# Antibody replacements against RNA polymerase subunit omega

The target, DNA-directed RNA polymerase subunit omega from a Limisphaerales bacterium (possibly one domain of it): MNPELCKKALEKIGDPNLLVNLVSRRARQLRAGVGPLGRPFIPDATNLSLEDIALKEIIEGRITYEYVDEKETEKKGRKRLKF

The starting antibody Fv: VH: QVQLVQSGAEVKKPGSSVKVSCKASGGKFRLGYIGWVRQAPGQGLEWVGSVLANIGTANYARKFQGRVTITADKSSNIAYMELTSLRFEDTAVYYCARRPPGSGEITIVALGYPLGVWGQGTTVTVSS VL: QSALTQPPSASGSPGQSVTISCTGTYNDIGYYDFVSWYQQHAGKVPKLMIFEVSKRPSGVPDRFSGSKSGNTASLTVSGLQAEDEADYYCSSGSDNPDRTVFGGGTKLTVL

The site centers on the target's T64–D69 strand and the loop leading into it. Nearby lie a loop containing P36, R39 and F41, and a helical surface around L22 and R25. At the start, CDR-H3 pairs backbone to backbone with the strand, CDR-H2 lies alongside, and the light chain meets the P36 loop.

Antibody residues carry H: (heavy) or L: (light) and are numbered sequentially along each chain; unprefixed residues are the target's. All structures and binding effects here are computed, not measured. Each round is compared with the current lead, initially the starting design.

## H:N54→D

What does H:N54→D do in CDR-H2?

It leaves predicted binding about the same. The asparagine touches Y65 and hydrogen-bonds to its backbone. Aspartate, similar in shape but charged, keeps the contact without the bond, suggesting that this bond contributes little. The starting design remains the current lead.

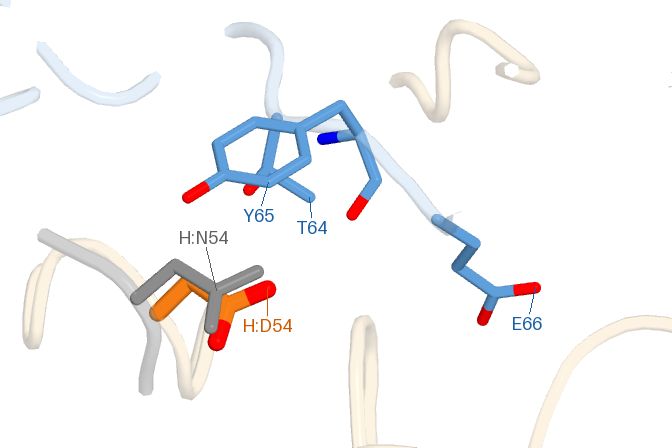
H:N54→D beside T64, Y65 and E66, with the old side chain gray, the new one orange and target residues blue. In every panel, a dashed line is a polar contact in that particular model; the discussion ignores those that don't recur across predictions.

## H:I106→L

Does H:I106→L in CDR-H3 make a difference?

The variant is predicted to bind about as well. Isoleucine rests against Y65 and L81. Leucine keeps Y65, reaches L18, N21, L22, R25 and Y67, and adds a backbone hydrogen bond to R25. Either hydrophobic shape seems to suit this spot, and the wider contact brings no evident benefit. Isoleucine stays.

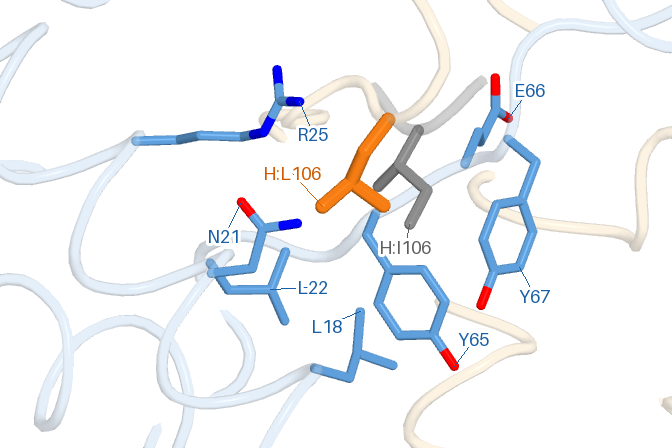
H:I106→L among L18, N21, L22, R25, Y65, E66 and Y67.

## L:D33→E

How does L:D33→E fare in CDR-L1?

Predicted binding is essentially unchanged. Both acids lie against P36, whose ring offers no charge to pair with, so the extra length probably has little to gain. The replacement is not kept.

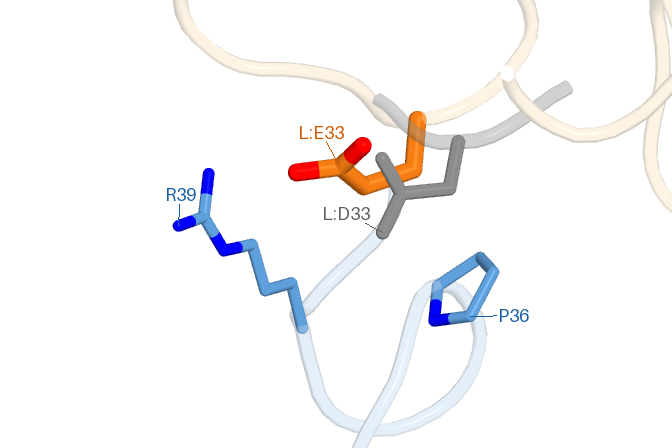
L:D33→E near P36 and R39.

## H:R99→V + L:D33→S + L:F34→D

What comes of H:R99→V + L:D33→S + L:F34→D, spanning CDR-H3 and CDR-L1?

The combination is predicted to boost binding and becomes the current lead. L:F34 lies against P36 and F41, whereas the new aspartate forms a salt bridge with R39. H:V99 gives up the arginine's salt bridge to E66, and L:S33 loses steady contact with P36.

The antibody also shifts: H:N54 meets T64 and H:Y113 meets L37, while H:I55 leaves K12 and L:Y31 loses its hold on R39. The new charge pair may help, but no single replacement can be credited.

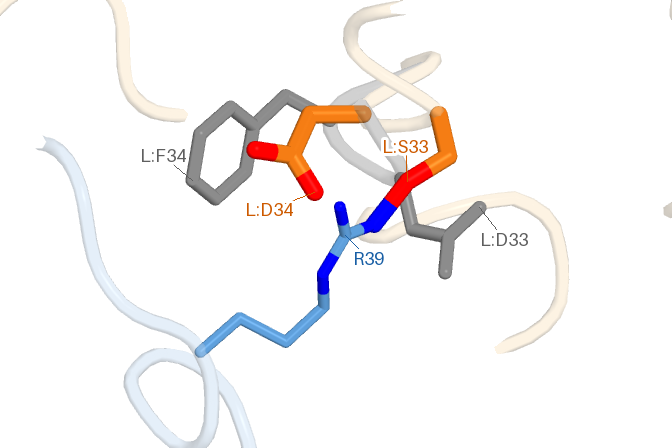
L:F34→D and L:D33→S near R39, with the old binder laid onto the new pose.

## L:E52→Y

What is the effect of L:E52→Y in CDR-L2?

It is predicted to diminish binding. Tyrosine touches P36 just as glutamate does, while elsewhere H:I55 regains K12 and H:V109 loses E66. Aromatic rings often sit well against proline, and these contacts do not clearly explain the decline. Glutamate is retained.

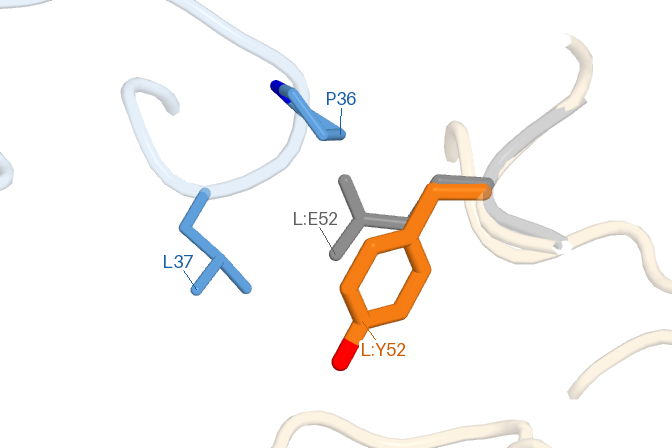
L:E52→Y near P36 and L37, with the old binder laid onto the new pose.

## H:R30→K + H:E105→S + H:A110→L

Where does H:R30→K + H:E105→S + H:A110→L take the design?

This variant is predicted to bind far worse and is dropped. In the current lead, H:R30 of CDR-H1 grazes E66; in CDR-H3, H:E105 pairs with the V68 backbone and H:A110 sits against F41. The variant has no reliable modelled placement, so its contacts are unknown. Leucine might crowd the space beside F41, but the three effects cannot be separated.

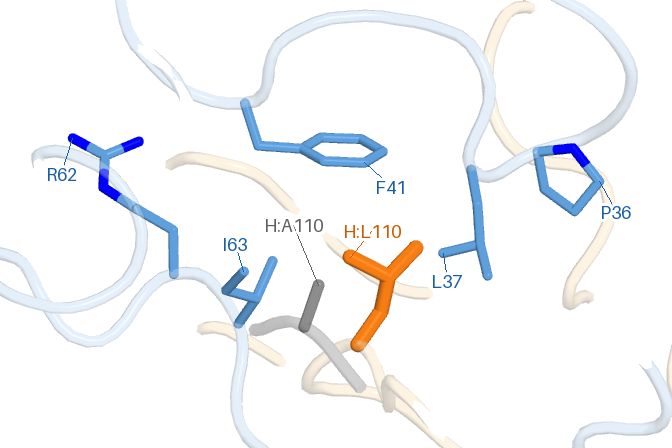
H:A110→L with P36, L37, F41, R62 and I63.

## H:E105→G

What about H:E105→G on its own?

Glycine is predicted to bind better, and this design becomes the current lead. The backbone hydrogen bond to V68 survives, since it needs no side chain, and H:K28 gains a backbone bond with D69. Added flexibility, or the removal of a negative charge near the acidic end of the strand, may let the loops settle more comfortably.

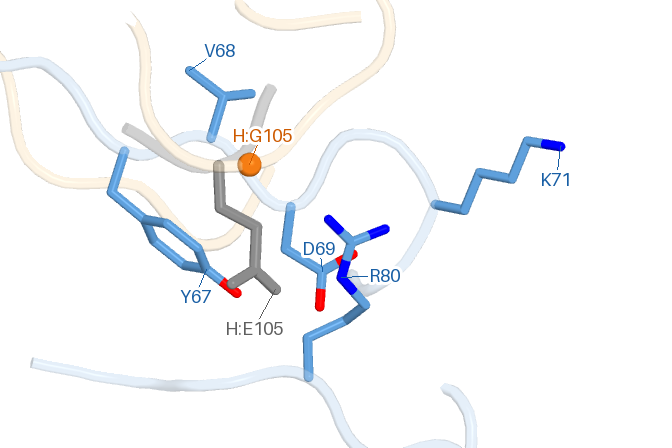
H:E105→G with Y67, V68, D69, K71 and R80.

## H:G112→H

How does the design respond to H:G112→H in CDR-H3?

The replacement is predicted to boost binding and is carried forward. Neither glycine nor histidine touches the target steadily in this round, but H:Y33 gains a backbone hydrogen bond to E66. The benefit may be indirect, with the less flexible residue helping to shape the loop.

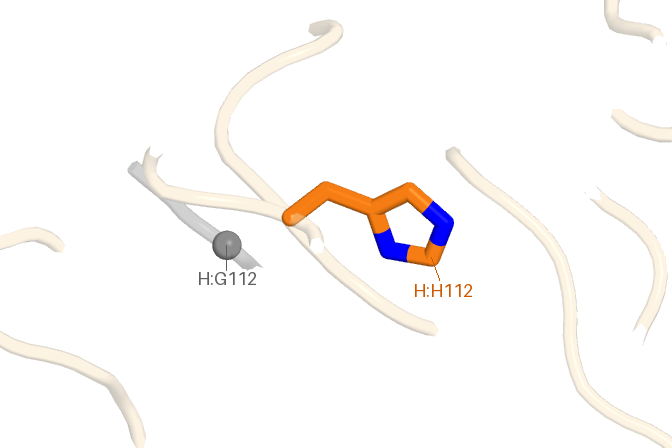
H:G112→H, with no target residue close enough to be drawn.

## H:K28→R + H:A110→G + H:L111→P

What follows from H:K28→R + H:A110→G + H:L111→P?

Together they are predicted to diminish binding sharply, and none is kept. H:K28 touches D69 and bonds to its backbone, whereas arginine only brushes it. Glycine gives up the alanine's contact with F41 for glancing ones with L37, R62 and I63. H:L111 grazes R62, while proline meets F41.

The antibody shifts, and CDR-H1 loosens: H:F29 leaves V68, and H:R30 loses Y65 and its backbone bond to Y67. This round alone cannot apportion the damage.

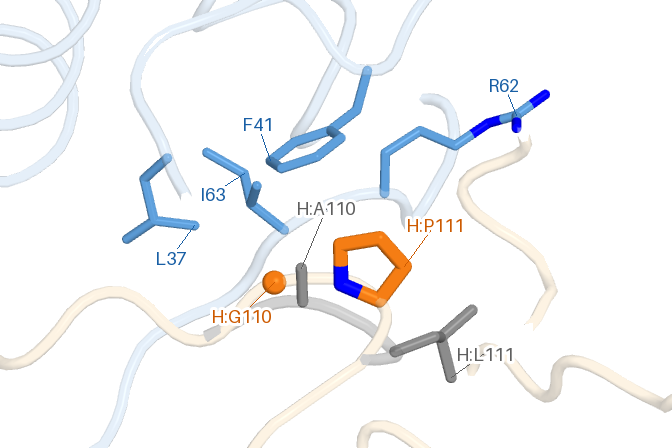
H:A110→G and H:L111→P with L37, F41, R62 and I63.

## H:A110→G

What does H:A110→G do by itself?

It too is predicted to bind far worse, so alanine stays. Without the methyl group against F41, the residue only skims L37, F41, R62 and I63. The antibody moves, H:R30 and H:I106 leave F83 and L81 respectively, and H:I106 gains a backbone bond to R25. Alanine probably fills a small hydrophobic space while restraining the loop.

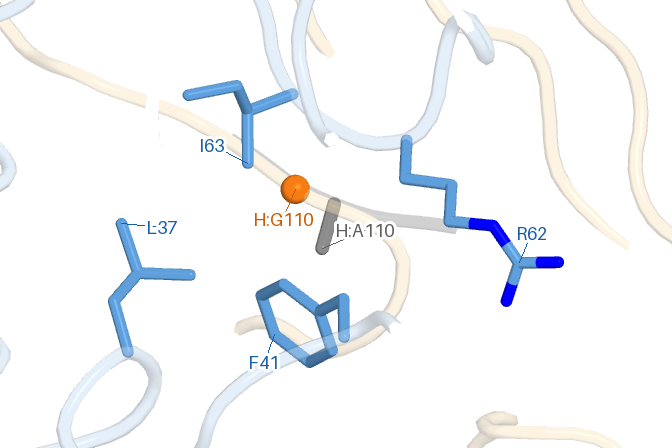
H:A110→G beside L37, F41, R62 and I63.

## H:G32→A + H:I106→T + L:Y31→W

How does H:G32→A + H:I106→T + L:Y31→W turn out?

The set is predicted to diminish binding greatly and is discarded. Beforehand, the H:G32 backbone bonds to E66, H:I106 nestles against L18, L22, R25 and L81, and L:Y31 brushes R39. Afterwards, no dependable arrangement of the complex emerges. Polar threonine may be a poor match for those leucines, though the added bulk at either other position could also be responsible.

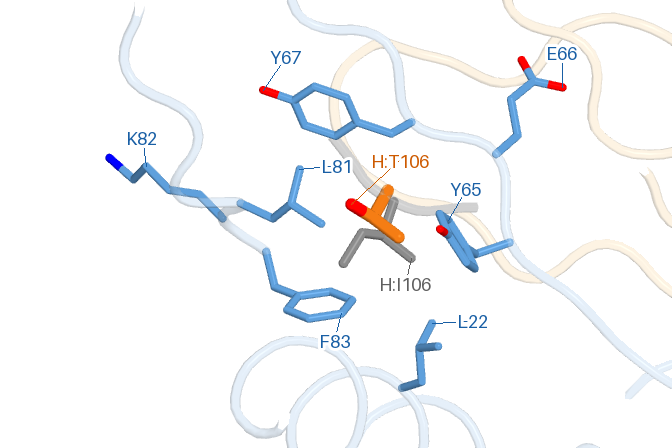
H:I106→T with L22, Y65, E66, Y67, L81, K82 and F83.

## H:L111→P

And H:L111→P alone, in CDR-H3?

Proline is predicted to bind much worse, although it lies more firmly against R62 than leucine does. H:R30, H:H112 and H:Y113 gain contacts with Y67, F41 and L37, respectively, but CDR-H1 loses the H:K28 bond to D69, the H:F29 contact with V68 and the H:R30 contact with Y65. Proline restricts the backbone and lacks an amide hydrogen, so it may distort the loop and disturb its neighbors. Leucine remains.

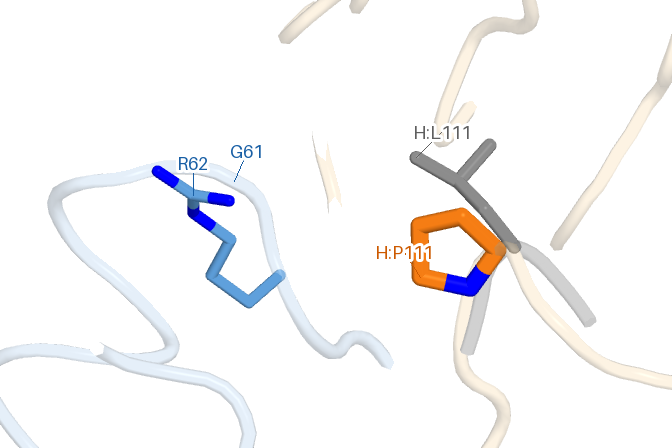
H:L111→P near G61 and R62.

## H:I108→L

Does H:I108→L in CDR-H3 change anything?

The variant is predicted to bind worse and is set aside. Isoleucine touches R25, R26 and I63; leucine keeps the arginines but trades I63 for L22. H:I106 loses L81, while L:P97 reaches F41 and L:D98 reaches R62. With size and hydrophobicity nearly identical, the shape of the side chain appears to matter.

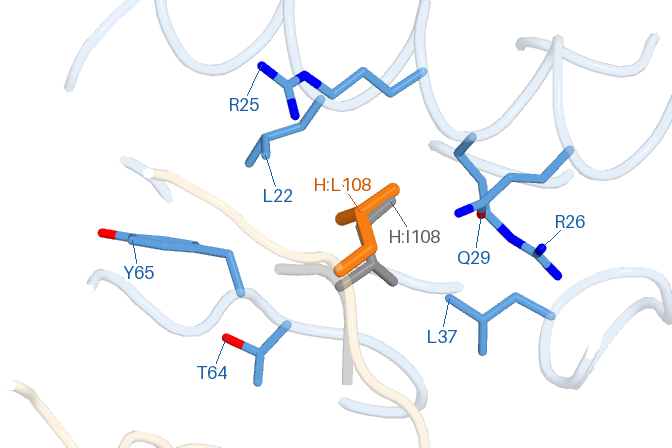
H:I108→L among L22, R25, R26, Q29, L37, T64 and Y65.

## H:R98→K

What happens with H:R98→K at the base of CDR-H3?

Lysine is predicted to bind far worse, even though it preserves the salt bridge to E66. H:G32 and H:Y33 lose their backbone bonds to E66, and H:R30 leaves Y65, despite gains elsewhere at K12, R62 and L37. Arginine's broad guanidinium group may position E66 for those other partners in a way lysine cannot. Arginine stays.

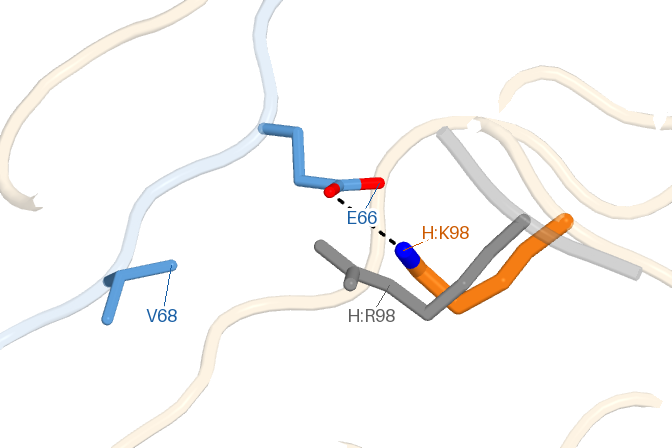
H:R98→K near E66 and V68.

## H:R98→S

How does H:R98→S compare with the current lead?

It is also predicted to diminish binding severely and is not adopted. Short, neutral serine loses the E66 salt bridge and all steady target contact. H:K28 loses its bond to D69 and H:R30 leaves Y65 and F83, though L:P97 gains F41. Taken with lysine, this suggests that the position needs arginine's geometry as well as its charge.

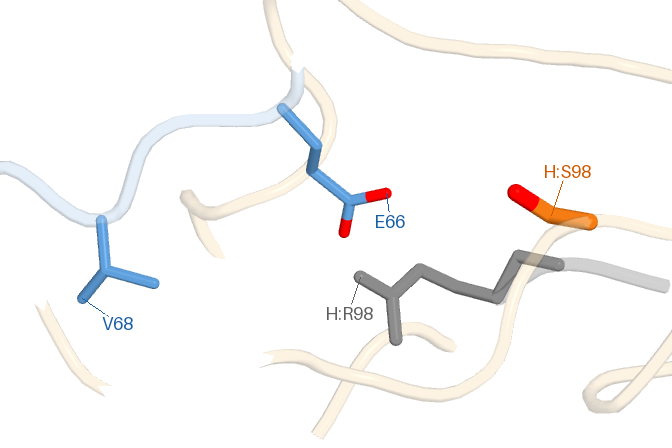
H:R98→S near E66 and V68.

## H:I108→T

What does H:I108→T bring?

The design is predicted to bind far worse, with no trustworthy placement to take over from isoleucine's contacts with R25, R26 and I63. Threonine branches at the same carbon but is smaller and polar. Given the milder loss with leucine, both hydrophobic bulk and shape probably count. Isoleucine is retained.

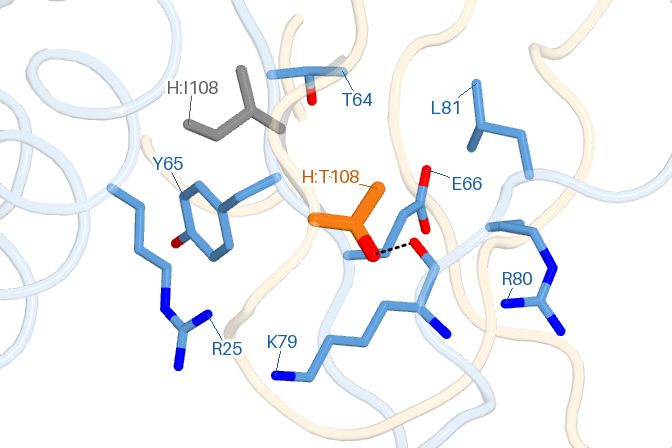
H:I108→T with R25, T64, Y65, E66, K79, R80 and L81.

## H:N54→Y

What is the result of H:N54→Y in CDR-H2?

Tyrosine is predicted to bind better and gives the new current lead. Asparagine touches T64 and Y65, hydrogen-bonding to the former and to the latter's backbone, whereas tyrosine makes no steady target contact. L:P97 gains F41, but the H:Y33 bond to E66 and the contacts with L81 and F83 disappear. The contacts do not explain the gain, though, as with aspartate, the asparagine's bonding seems dispensable.

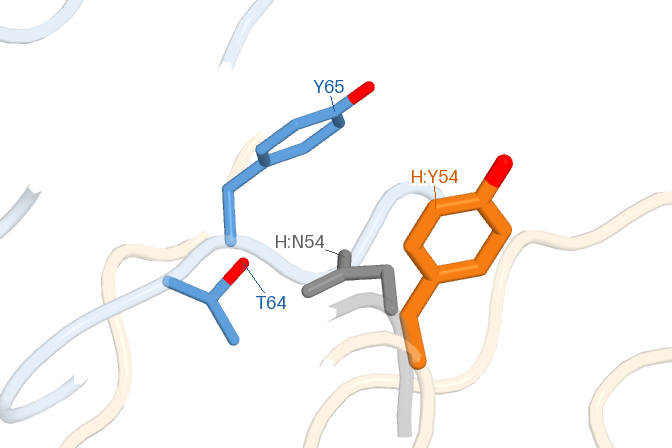
H:N54→Y near T64 and Y65.

## The resulting design

The best design overall carries H:N54→Y + H:R99→V + H:E105→G + H:G112→H + L:D33→S + L:F34→D. It is predicted to bind far better than the start, and its interface is modelled with confidence.

Its sequence: VH: QVQLVQSGAEVKKPGSSVKVSCKASGGKFRLGYIGWVRQAPGQGLEWVGSVLAYIGTANYARKFQGRVTITADKSSNIAYMELTSLRFEDTAVYYCARVPPGSGGITIVALHYPLGVWGQGTTVTVSS VL: QSALTQPPSASGSPGQSVTISCTGTYNDIGYYSDVSWYQQHAGKVPKLMIFEVSKRPSGVPDRFSGSKSGNTASLTVSGLQAEDEADYYCSSGSDNPDRTVFGGGTKLTVL

In this model, H:H112 touches P36, L:S33 bonds to the G35 backbone, and L:D34 rests against G35 and P36 instead of pairing with R39. L:D98 forms a salt bridge with R62.

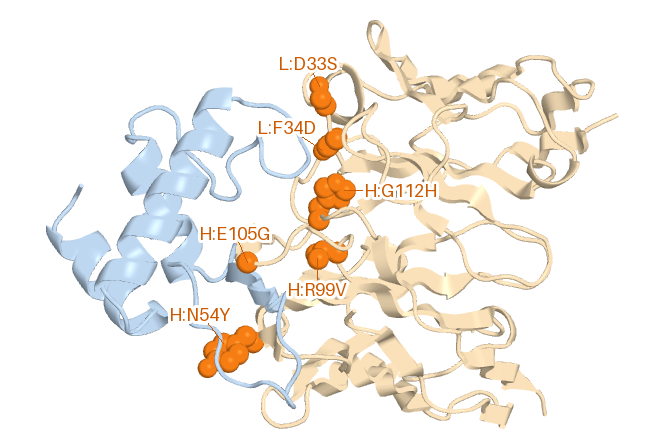
The whole final complex, with the target pale blue, the binder pale orange and side chains that differ from the start as orange spheres.

## What this target wants from a binder

The predictions favor backbone pairing along the target's strand: H:V109, H:T107 and H:G105 bond to T64, E66 and V68, while H:R30 and H:K28 bond to Y67 and D69. They favor arginine at H:98 for E66, isoleucine at H:108 against R25, R26 and I63, and alanine at H:110 against F41. H:106 accepts isoleucine or leucine.

Glycine at H:105, histidine at H:112 and tyrosine at H:54 are each preferred, possibly for indirect reasons. Valine at H:99, serine at L:33 and aspartate at L:34 are supported only as a group.

The predictions argue against lysine or serine at H:98, leucine and especially threonine at H:108, glycine at H:110, proline at H:111 and tyrosine at L:52. Several of the largest predicted losses accompany a loosening of CDR-H1 from the strand, so a replacement is best judged by its effect on the whole interface.